# Antibody Fv variants against a DUF6898 domain-containing protein

The target was a DUF6898 domain-containing protein from Alphaproteobacteria.

Target sequence: MNYAPDTGRGAGQPVRLGEVLFEFSAVGNSVKVCAVDTDTLVEATIFGPVSAGEPALRHAALQKLRYVLRKKQAEADTNKRLYA

Starting Fv, numbered sequentially along each chain: VH: QVQLTESGPGLVAPSQSLSITCTVSGFPLRIAIVHWVRQPPGKGLEWLVVIRPRDSTSYNSALKSRLSISKDNSKSQVFLKMNSLQTDDTAMYYCARASTLEYWGQGTTLTVSS VL: DIELTQSPATLSVTPGDSVSLSCRASQSISDYLHWYQQKSHESPRLLIKYANELLSGIPSRFSGSGSGTDFTLSINSVETEDFGMYFCQQNKDYPWTFGGGTKLEIK

Predicted complex (target, then binder):
């Protein structure tokens, strides 16, 4: 199943990612998925059921990674204004 | 703080081999993408090679027969080897990180001279 | 290999002038074009990524434009610290390639 790109509906502008490294590990009946943006080295982790399947787990991890990156960028912009 | 630092022999005779090391800190090498780029004195920049997570590599095809790249994640070191050195391999050698080369080392000079 | 042609080779300007530097690709690279500054005895410094995205900490007088094959780096009101070499670079396809550079020098 092909994902549509994040169009930014209801959110800020999309964050451009580098190559994303995904690592899957079993944790009981769940799967831990770590997604890493290799450009920024920011990580996001999600847990999901084995039954969700790899594509859904990858998508969820990627969406959390985009959220974390957006949050970090917003924090950096705020700090610059405060200390400028 | 992200840092990359190159180290190498400085002076090498023609036909010998280069071995230079990029030591990184401030990030785990295992999940990073690292490139080598060189610059002959007074000239432009030439991309050489990249190493990625899980040791995936891509080489500049013009130099591929003479280059090899490897790394040791536990030592945070990336290694560049170049064989059959000639005087026109004289350059500053840089390592750099990320898909847009945002972080650069200071470079290490290689002079190939008898 | 994708060839990048920068022009002019040298720009001689007075501080306060506004300038544009050109980079032309031998085939379309979409927006995969990045701009670097290099001062004497220093490593290159990334200024703009993906044609028009200004890096954090780079002054707003720098801007980039273009897509496909024709790209421009603009400096509005050049300051004395801006003199040096400027390189464009593409990461659309391997091998990654750089332009030959434009030297920005004081008139």
């Amino acid at each position: 199943m092909n994902y549509a790109p994040d169009t930014g509906r209801g959110a800020g502008q999309p964050v451009r990612l580098g190559e994303v490294l995904f690592e899957f590990s079993a944790v009981g009946n769940s799967v831990k998925v770590c997604a890493v943006d290799t450009d920024t080295l920011v990580e996001a982790t999600i847990f999901g059921p084995v039954s969700a399947g790899e594509p859904a787990l990858r998508h969820a991890a990627l969406q959390k990674l985009r959220y974390v990156l957006r949050k970090k960028q917003a924090e950096a912009d705020t700090n610059k204004r405060l200390y400028a | 703080q992200v840092q990359l630092t190159e180290s190498g022999p400085g002076l090498v005779a023609p036909s010998q081999s280069l071995s230079i090391t990029c030591t990184v800190s401030g990030f785990p090498l295992r999940i990073a993408i690292v490139h080598w780029v060189r610059q002959p004195p007074g000239k432009g920049l030439e991309w050489l090679v990249v190493i990625r997570p899980r040791d995936s590599t891509s080489y500049n095809s013009a130099l591929k027969s003479r280059l090899s790249i490897s790394k040791d994640n536990s030592k945070s070191q990336v290694f560049l080897k170049m064989n059959s050195l000639q005087t026109d391999d004289t350059a500053m050698y840089y390592c750099a990180r990320a898909s847009t080369l945002e972080y650069w080392g200071q470079g290490t000079t290689l002079t190939v001279s008898s | 290999d994708i060839e990048l042609t920068q022009s002019p080779a040298t720009l001689s300007v007075t501080p306060g002038d506004s300038v544009s530097l050109s980079c032309r690709a031998s085939q379309s690279i979409s927006d995969y074009l990045h701009w670097y500054q290099q001062k004497s005895h220093e490593s290159p410094r990334l200024l703009i990524k993906y044609a028009n995205e200004l890096l954090s900490g780079i002054p707003s007088r720098f801007s980039g434009s273009g897509s496909g094959t024709d790209f421009t780096l603009s400096i509005n009101s050049v300051e004395t610290e801006d003199f040096g070499m400027y390189f464009c670079q593409q990461n659309k396809d391997y091998p990654w390639t750089f332009g030959g550079g434009t030297k920005l020098e004081i008139k």

All structures and binding effects described here were predicted by computation, and none was measured.

## VH S58->N, VL Y50->W

VH S58, in CDR-H2, had no stable contact with the target, while VL Y50, in CDR-L2, lay against target R16. When it came to this pair of edits, predicted binding got better, and the variant became the baseline.

VL W50 still packed against R16 and VH N58 stayed out of contact, although VL E53 lost its salt bridge to R16. The larger indole ring may have offered the arginine a better stacking surface, but neither edit was tested alone.

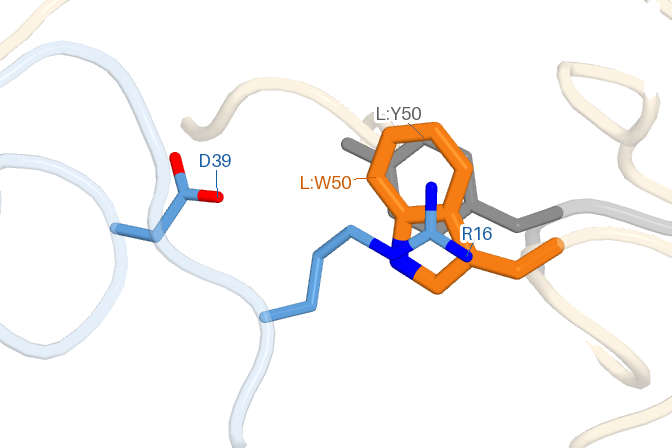
VL Y50->W beside target R16 and D39, with the old side chain in gray, the new one in orange and target residues in blue. The close-ups each come from a single predicted structure, whose polar contacts are dashed; the text counts only contacts that most of the models share.

## VH R52->I, VH R97->H, VL D31->E

VH R52 (CDR-H2) formed a salt bridge with target E19, and VL D31 (CDR-L1) formed one with target R16. VH R97 (CDR-H3) hydrogen-bonded to the backbone of target D39 and rested on target L41. Looking at these edits, the predicted verdict was strongly unfavorable, and the baseline stood.

No reliable pose emerged. The VL edit preserved its charge, so the two lost arginines were the likelier cause: isoleucine cannot form a salt bridge, and histidine has less reach.

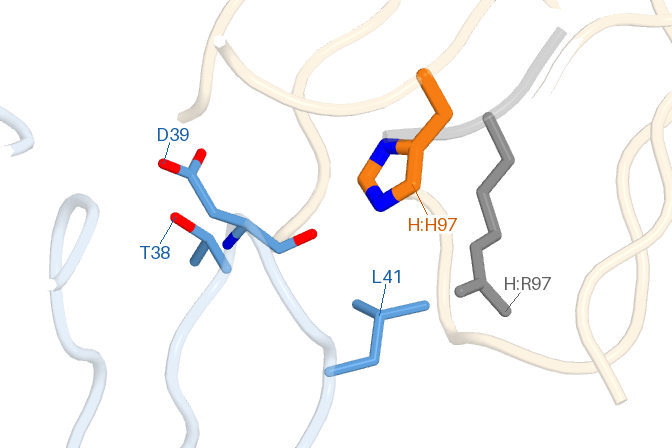
VH R97->H with target T38, D39 and L41.

## VH I31->M, VH S99->T

VH I31, in CDR-H1, sat on the hydrophobic strand residues L21, V36 and L41 of the target. VH S99, in CDR-H3, hydrogen-bonded to target D39 through both backbone and side chain. The model suggested that these edits left affinity far lower than before, and they were dropped.

The Fv could not be placed with confidence. Both edits were chemically mild, so shape may have mattered: methionine is longer and more flexible than isoleucine, and threonine's extra methyl could have crowded D39.

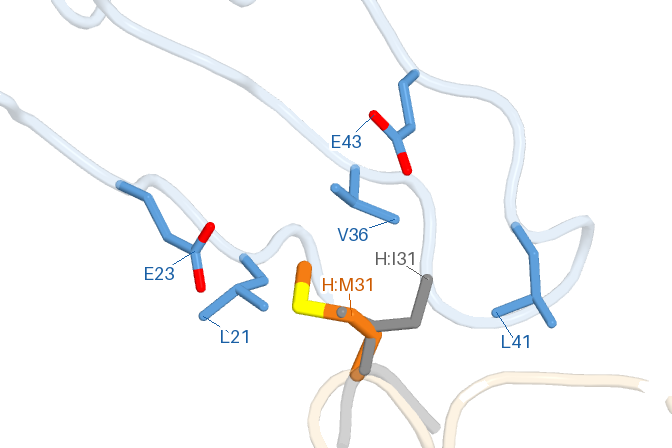
VH I31->M overlaid on the baseline pose, with target L21, E23, V36, L41 and E43.

## VH R54->Y, VH T100->N, VL W96->Y

VH R54, in CDR-H2, hydrogen-bonded to the backbone of target F22. Neither VH T100 (CDR-H3) nor VL W96 (CDR-L3) touched the target consistently. With these three edits, binding was predicted to get better, and all were carried forward.

VH Y54 packed on target L21 and hydrogen-bonded to target E23, and the unedited VL Y94 gained a hydrogen bond to target E19. The other two edited residues still made no lasting contact. Tyrosine plausibly suited a strand with a hydrophobic and an acidic side chain close together, though the gain belonged to the set.

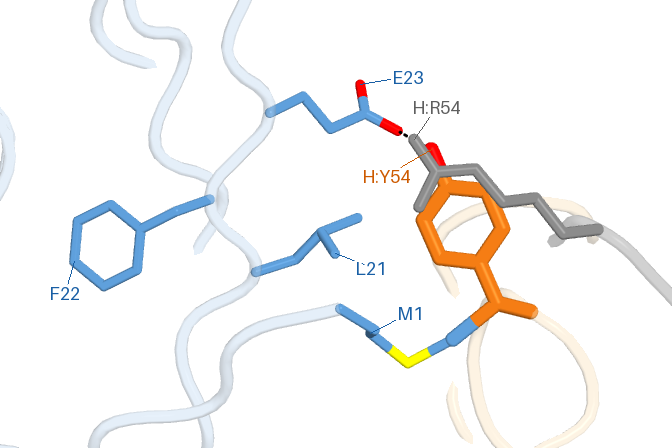
VH R54->Y with target M1, L21, F22 and E23.

## VH I33->T, VH R97->K

VH I33, in CDR-H1, packed against target loop residues E19 and T38, while VH R97 engaged the target's D39 backbone and L41. The computed verdict on this pair was strongly unfavorable, so it was discarded.

The binding geometry became uncertain. Lysine kept the charge but lacked arginine's flat, hydrogen-bonding guanidinium group, and threonine offered less nonpolar surface than isoleucine. Either difference could have been responsible.

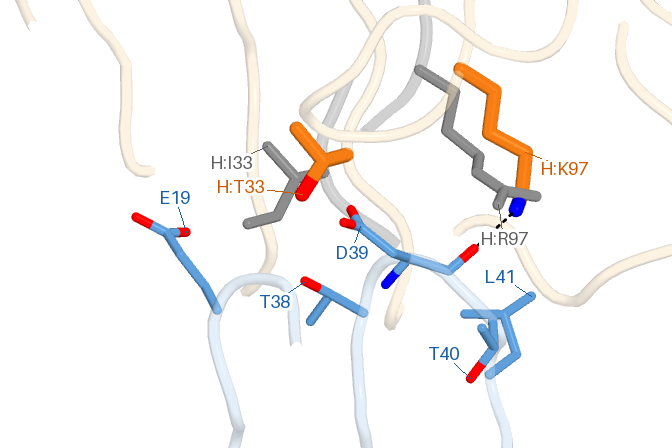
VH R97->K and VH I33->T with target E19, T38, D39, T40 and L41.

## VH F27->A, VH Y54->T, VH A98->L

VH F27 (CDR-H1) leaned on target L41, VH Y54 spanned target L21 and E23, and VH A98 (CDR-H3) sat against target D39. The model put affinity after these edits far below the baseline, which was retained.

There was no dependable pose to inspect. Removing two aromatic rings probably cost hydrophobic packing, and leucine may have been too bulky beside D39.

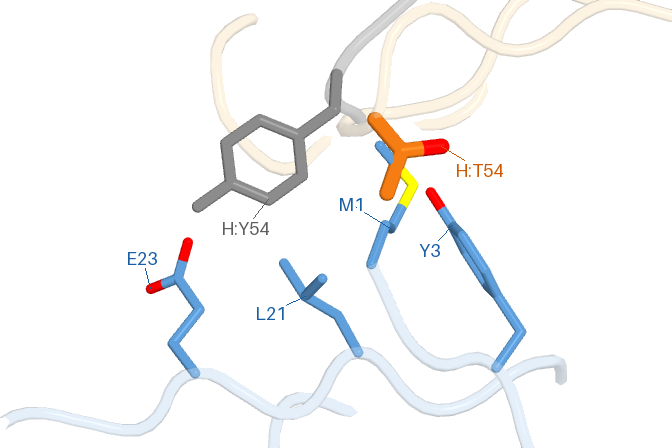
VH Y54->T overlaid on the baseline pose, with target M1, Y3, L21 and E23.

## VH F27->I, VL W50->E

VH F27 contacted target L41, and VL W50 contacted target R16. When it came to replacing both rings, predicted binding got much worse, and neither edit was kept.

The prediction did not settle on a pose. Glutamate could in principle have paired with R16, but that may not have made up for losing an aromatic face. Isoleucine might also have fallen short of L41.

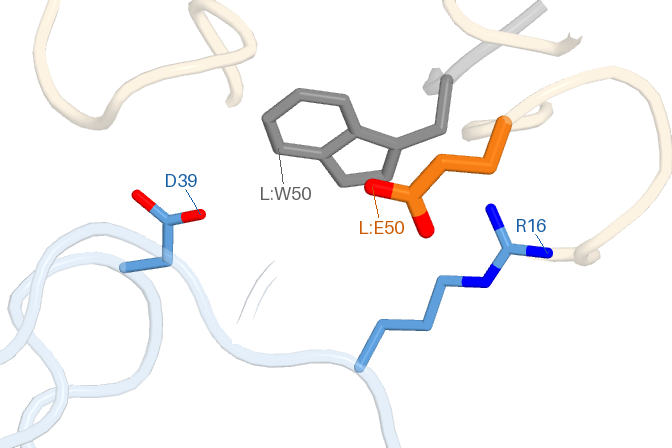
VL W50->E with target R16 and D39.

## VH R30->H, VH S99->F

VH R30, in CDR-H1, made a salt bridge with target E23, and VH S99 was hydrogen-bonded to target D39. Looking at these two edits, the modelled verdict was heavily unfavorable, leaving the baseline unchanged.

No trustworthy complex resulted. Histidine, being shorter and mostly neutral, was probably a poor partner for E23, while phenylalanine put a large nonpolar ring where a hydroxyl had served D39.

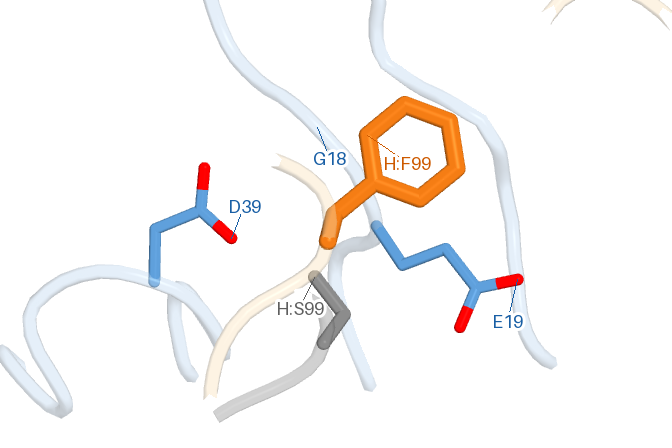
VH S99->F with target G18, E19 and D39.

## VH P53->W, VH S99->K

VH P53, in CDR-H2, rested on target L21, and VH S99 held target D39 by side chain and backbone. The model suggested that this pair left affinity much lower than before, and it was set aside.

VH W53 still met L21. VH K99 kept the backbone bond to D39 but not the side-chain bond, lying instead against target G18 and E19. VH Y54 also lost its hydrogen bond to target E23. The larger residues apparently found room at the expense of polar contacts.

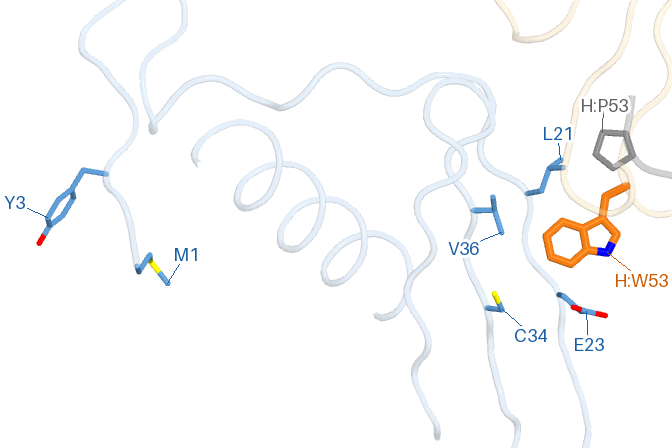
VH P53->W with target M1, Y3, L21, E23, C34 and V36.

## VH P53->Q, VL Y32->F, VL Y94->V

VH P53 packed against target L21, VL Y32 (CDR-L1) only grazed target R16, and VL Y94 (CDR-L3) hydrogen-bonded to target E19. With these edits, expected binding got far worse, and the baseline stayed.

The Fv's position was unresolved. Losing proline may have loosened CDR-H2 over L21, but two tyrosine hydroxyls went at the same time, so the cause remained open.

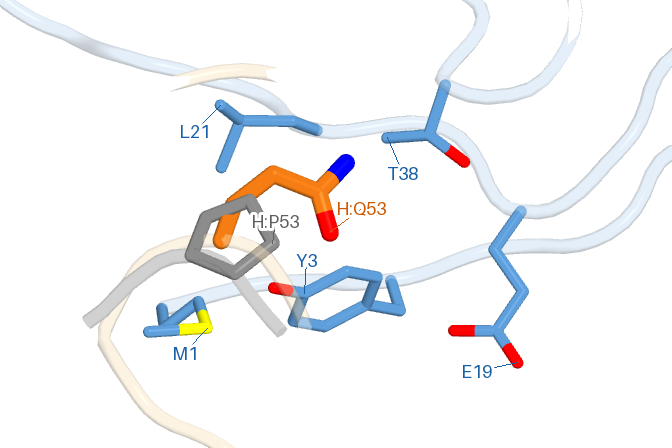
VH P53->Q overlaid on the baseline pose, with target M1, Y3, E19, L21 and T38.

## VH Y54->V, VH S56->L

VH Y54 touched target L21 and hydrogen-bonded to target E23, whereas its CDR-H2 neighbor VH S56 had no regular contact. The predicted verdict on this pair was unfavorable, and it was not adopted.

Neither new side chain engaged the target steadily, and VL Y94 lost its bond to target E19. Valine was probably too short to stand in for tyrosine on the strand.

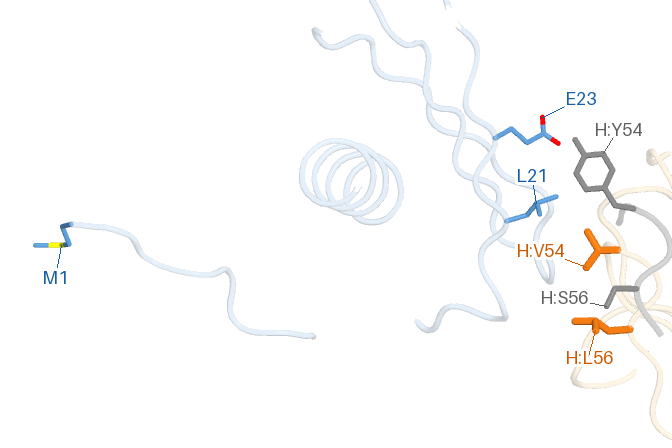
VH Y54->V and VH S56->L with target M1, L21 and E23.

## VH P53->N, VH R97->Y, VL D31->I

VH P53 lay on target L21, VH R97 bound the target's D39 backbone and touched its L41, and VL D31 paired with target R16. The model indicated that these edits left affinity far lower, so the baseline held.

The pose shifted. VH N53 kept L21 and hydrogen-bonded to target N2 and the F22 backbone. VH Y97 retained only L41, and VL I31 packed on target T7 and R16 without a salt bridge. VH S99 picked up target E19, but VH I31 moved from L21 and L41 to target E23, and VH Y54 lost its E23 bond. The new contacts seemingly could not repay the lost polar anchors and hydrophobic packing.

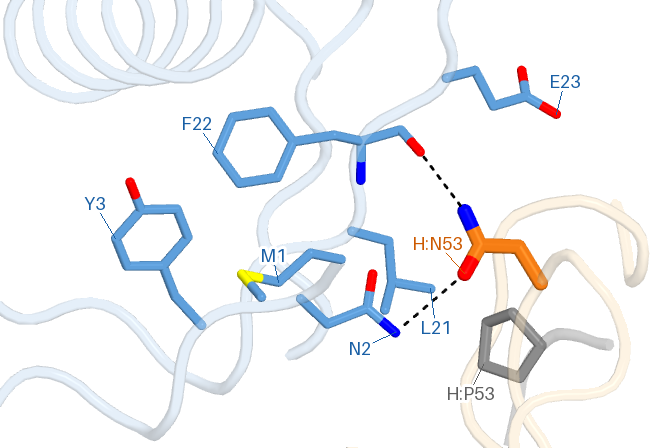
VH P53->N with target M1, N2, Y3, L21, F22 and E23.

## VH R30->H, VH Y54->K, VH R97->D

VH R30 and VH Y54 both bonded to target E23, with Y54 also covering target L21. VH R97 reached target L41 and the D39 backbone. When it came to this trio, computed binding got much worse, and all three edits were rejected.

No credible pose was found. Aspartate likely brought repulsion near D39, and lysine may have been unable to replace both original partners of E23.

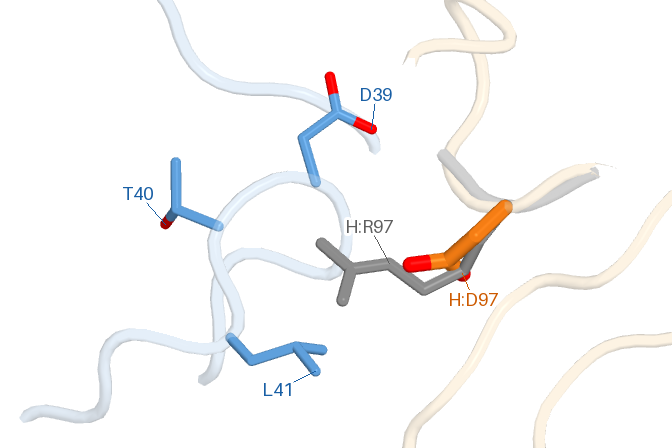
VH R97->D overlaid on the baseline pose, with target D39, T40 and L41.

## VH S99->N, VL D31->M

VH S99 was hydrogen-bonded to target D39, and VL D31 was salt-bridged to target R16. Looking at these edits, the predicted verdict was strongly unfavorable, and the baseline was kept.

The arrangement of the complex was unclear. Methionine removed a charge partner for R16, and asparagine, although polar, may not have fitted the space serine occupied.

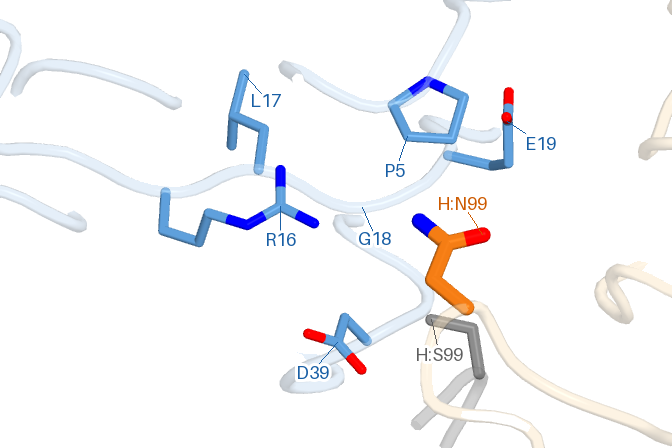
VH S99->N with target P5, R16, L17, G18, E19 and D39.

## VH S56->N, VL D31->E, VL Y94->H

VH S56 had no persistent target contact, VL D31 paired with target R16, and VL Y94 hydrogen-bonded to target E19. The model suggested that these edits left affinity higher than before, and this variant became the baseline.

VL E31 kept the salt bridge, while VH N56 and VL H94 made no steady contact. VL W50 gained a backbone hydrogen bond to R16 and packing on target L17 and G18. The longer glutamate may have let this target loop settle against the tryptophan, though the edit was not isolated. Its presence here also pointed to the VH arginine edits as the problem in the earlier variant containing VL D31->E.

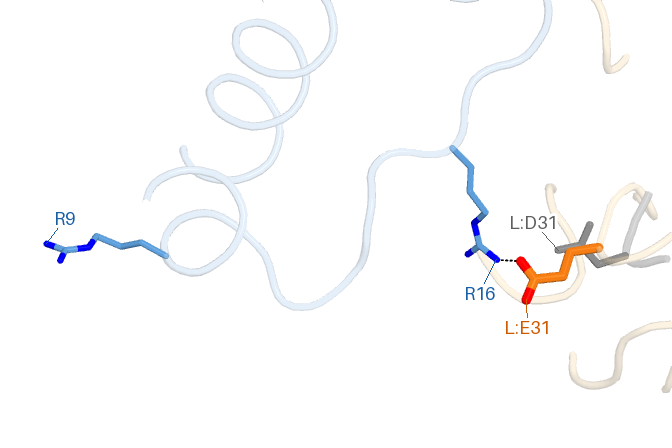
VL D31->E with target R9 and R16.

## VH Y54->F, VL N52->Q

VH Y54 packed on target L21 and E23 and hydrogen-bonded to the latter. VL N52, in CDR-L2, hydrogen-bonded to target R16. With this pair, predicted binding got far worse, and neither edit was retained.

VH F54 kept only L21, and VL Q52 lost hold of the target. VL W50 came off target L17 and G18, and VL E53 stopped packing on R16. The missing hydroxyl accounted for the lost E23 bond, but the variant with valine there had suffered less, so the loosened VL contacts probably mattered too.

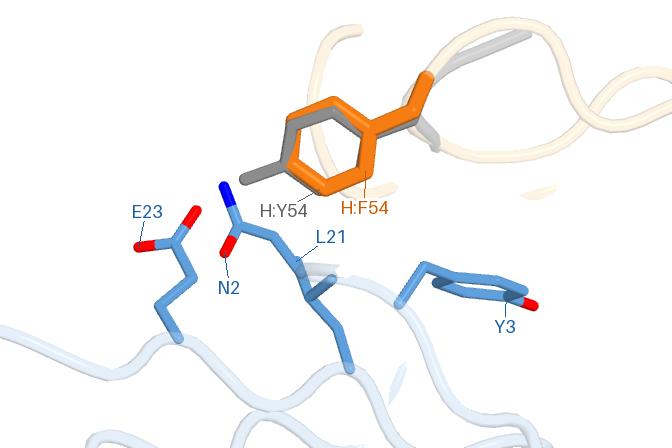
VH Y54->F with target N2, Y3, L21 and E23, with the baseline binder overlaid on the variant's pose.

## VH R52->F, VH A98->L

VH R52 packed against target E19 and formed a salt bridge with it, while VH A98 sat against target D39. The modelled verdict on these edits was strongly unfavorable, and the baseline remained.

No convincing pose was obtained. Both edits set large nonpolar groups beside target carboxylates, probably removing a charge pair at E19 and crowding D39.

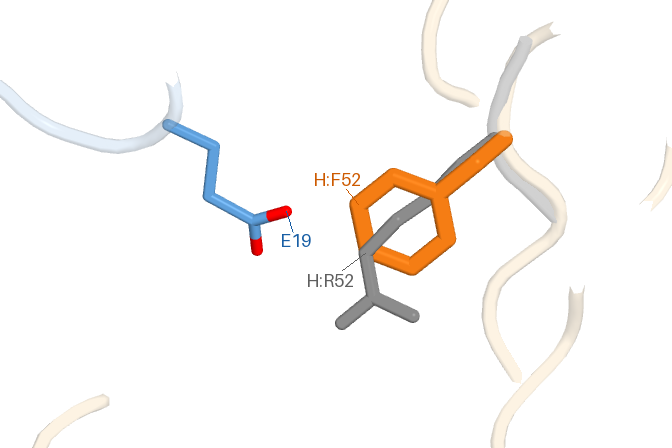
VH R52->F overlaid on the baseline pose, with target E19.

## The resulting design

The best design was the baseline established by VH S56->N, VL D31->E and VL Y94->H. It also carried VH R54->Y, S58->N and T100->N, and VL Y50->W and W96->Y. It was predicted to bind far better than the starting Fv, with moderate confidence in the interface. In its structure, VL Y96 hydrogen-bonded to target E19 and VL E53 again formed a salt bridge with target R16.

Final sequence: VH: QVQLTESGPGLVAPSQSLSITCTVSGFPLRIAIVHWVRQPPGKGLEWLVVIRPYDNTNYNSALKSRLSISKDNSKSQVFLKMNSLQTDDTAMYYCARASNLEYWGQGTTLTVSS VL: DIELTQSPATLSVTPGDSVSLSCRASQSISEYLHWYQQKSHESPRLLIKWANELLSGIPSRFSGSGSGTDFTLSINSVETEDFGMYFCQQNKDHPYTFGGGTKLEIK

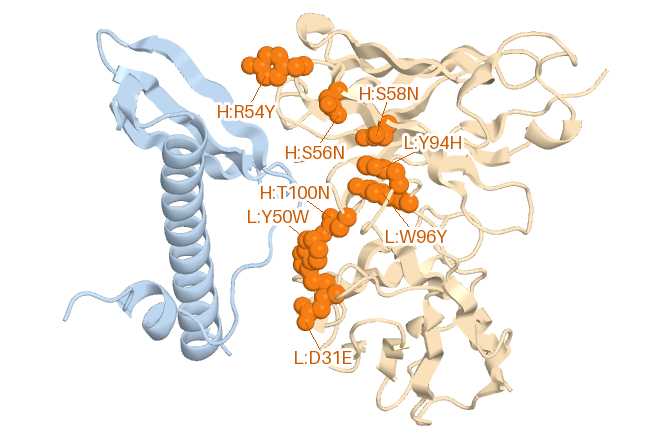
The whole final complex, with the target in pale blue, the binder in pale orange and side chains that differ from the start as orange spheres.

## What the predictions favored against this target

Because edits always came in groups, these preferences were inferences. On the target's strands, the predictions favored hydrophobic cover for L21 and L41 from VH F27, I31 and P53. Target E23 was best served by arginine at VH 30 and by tyrosine at VH 54, which supplied both a ring and a hydroxyl.

In the target's loops, E19 favored arginine at VH 52, with VH I33 packed against E19 and T38. Target D39 favored arginine at VH 97 for its backbone, followed by small residues, alanine at VH 98 and serine at VH 99. The target's R16 to G18 stretch favored VL W50, with acidic residues at VL 31 and 53 and asparagine at VL 52 around R16.

The predictions argued against replacing VH R30, R52 or R97, enlarging VH A98 or S99, exchanging VH P53, shrinking the contacting aromatic residues, or removing the charge at VL 31. Even conservative swaps in these VH positions appeared only in variants predicted to bind worse. The edits that survived lay at VH 54, VL 31 and VL 50, or at peripheral positions in CDR-H2, CDR-H3 and CDR-L3.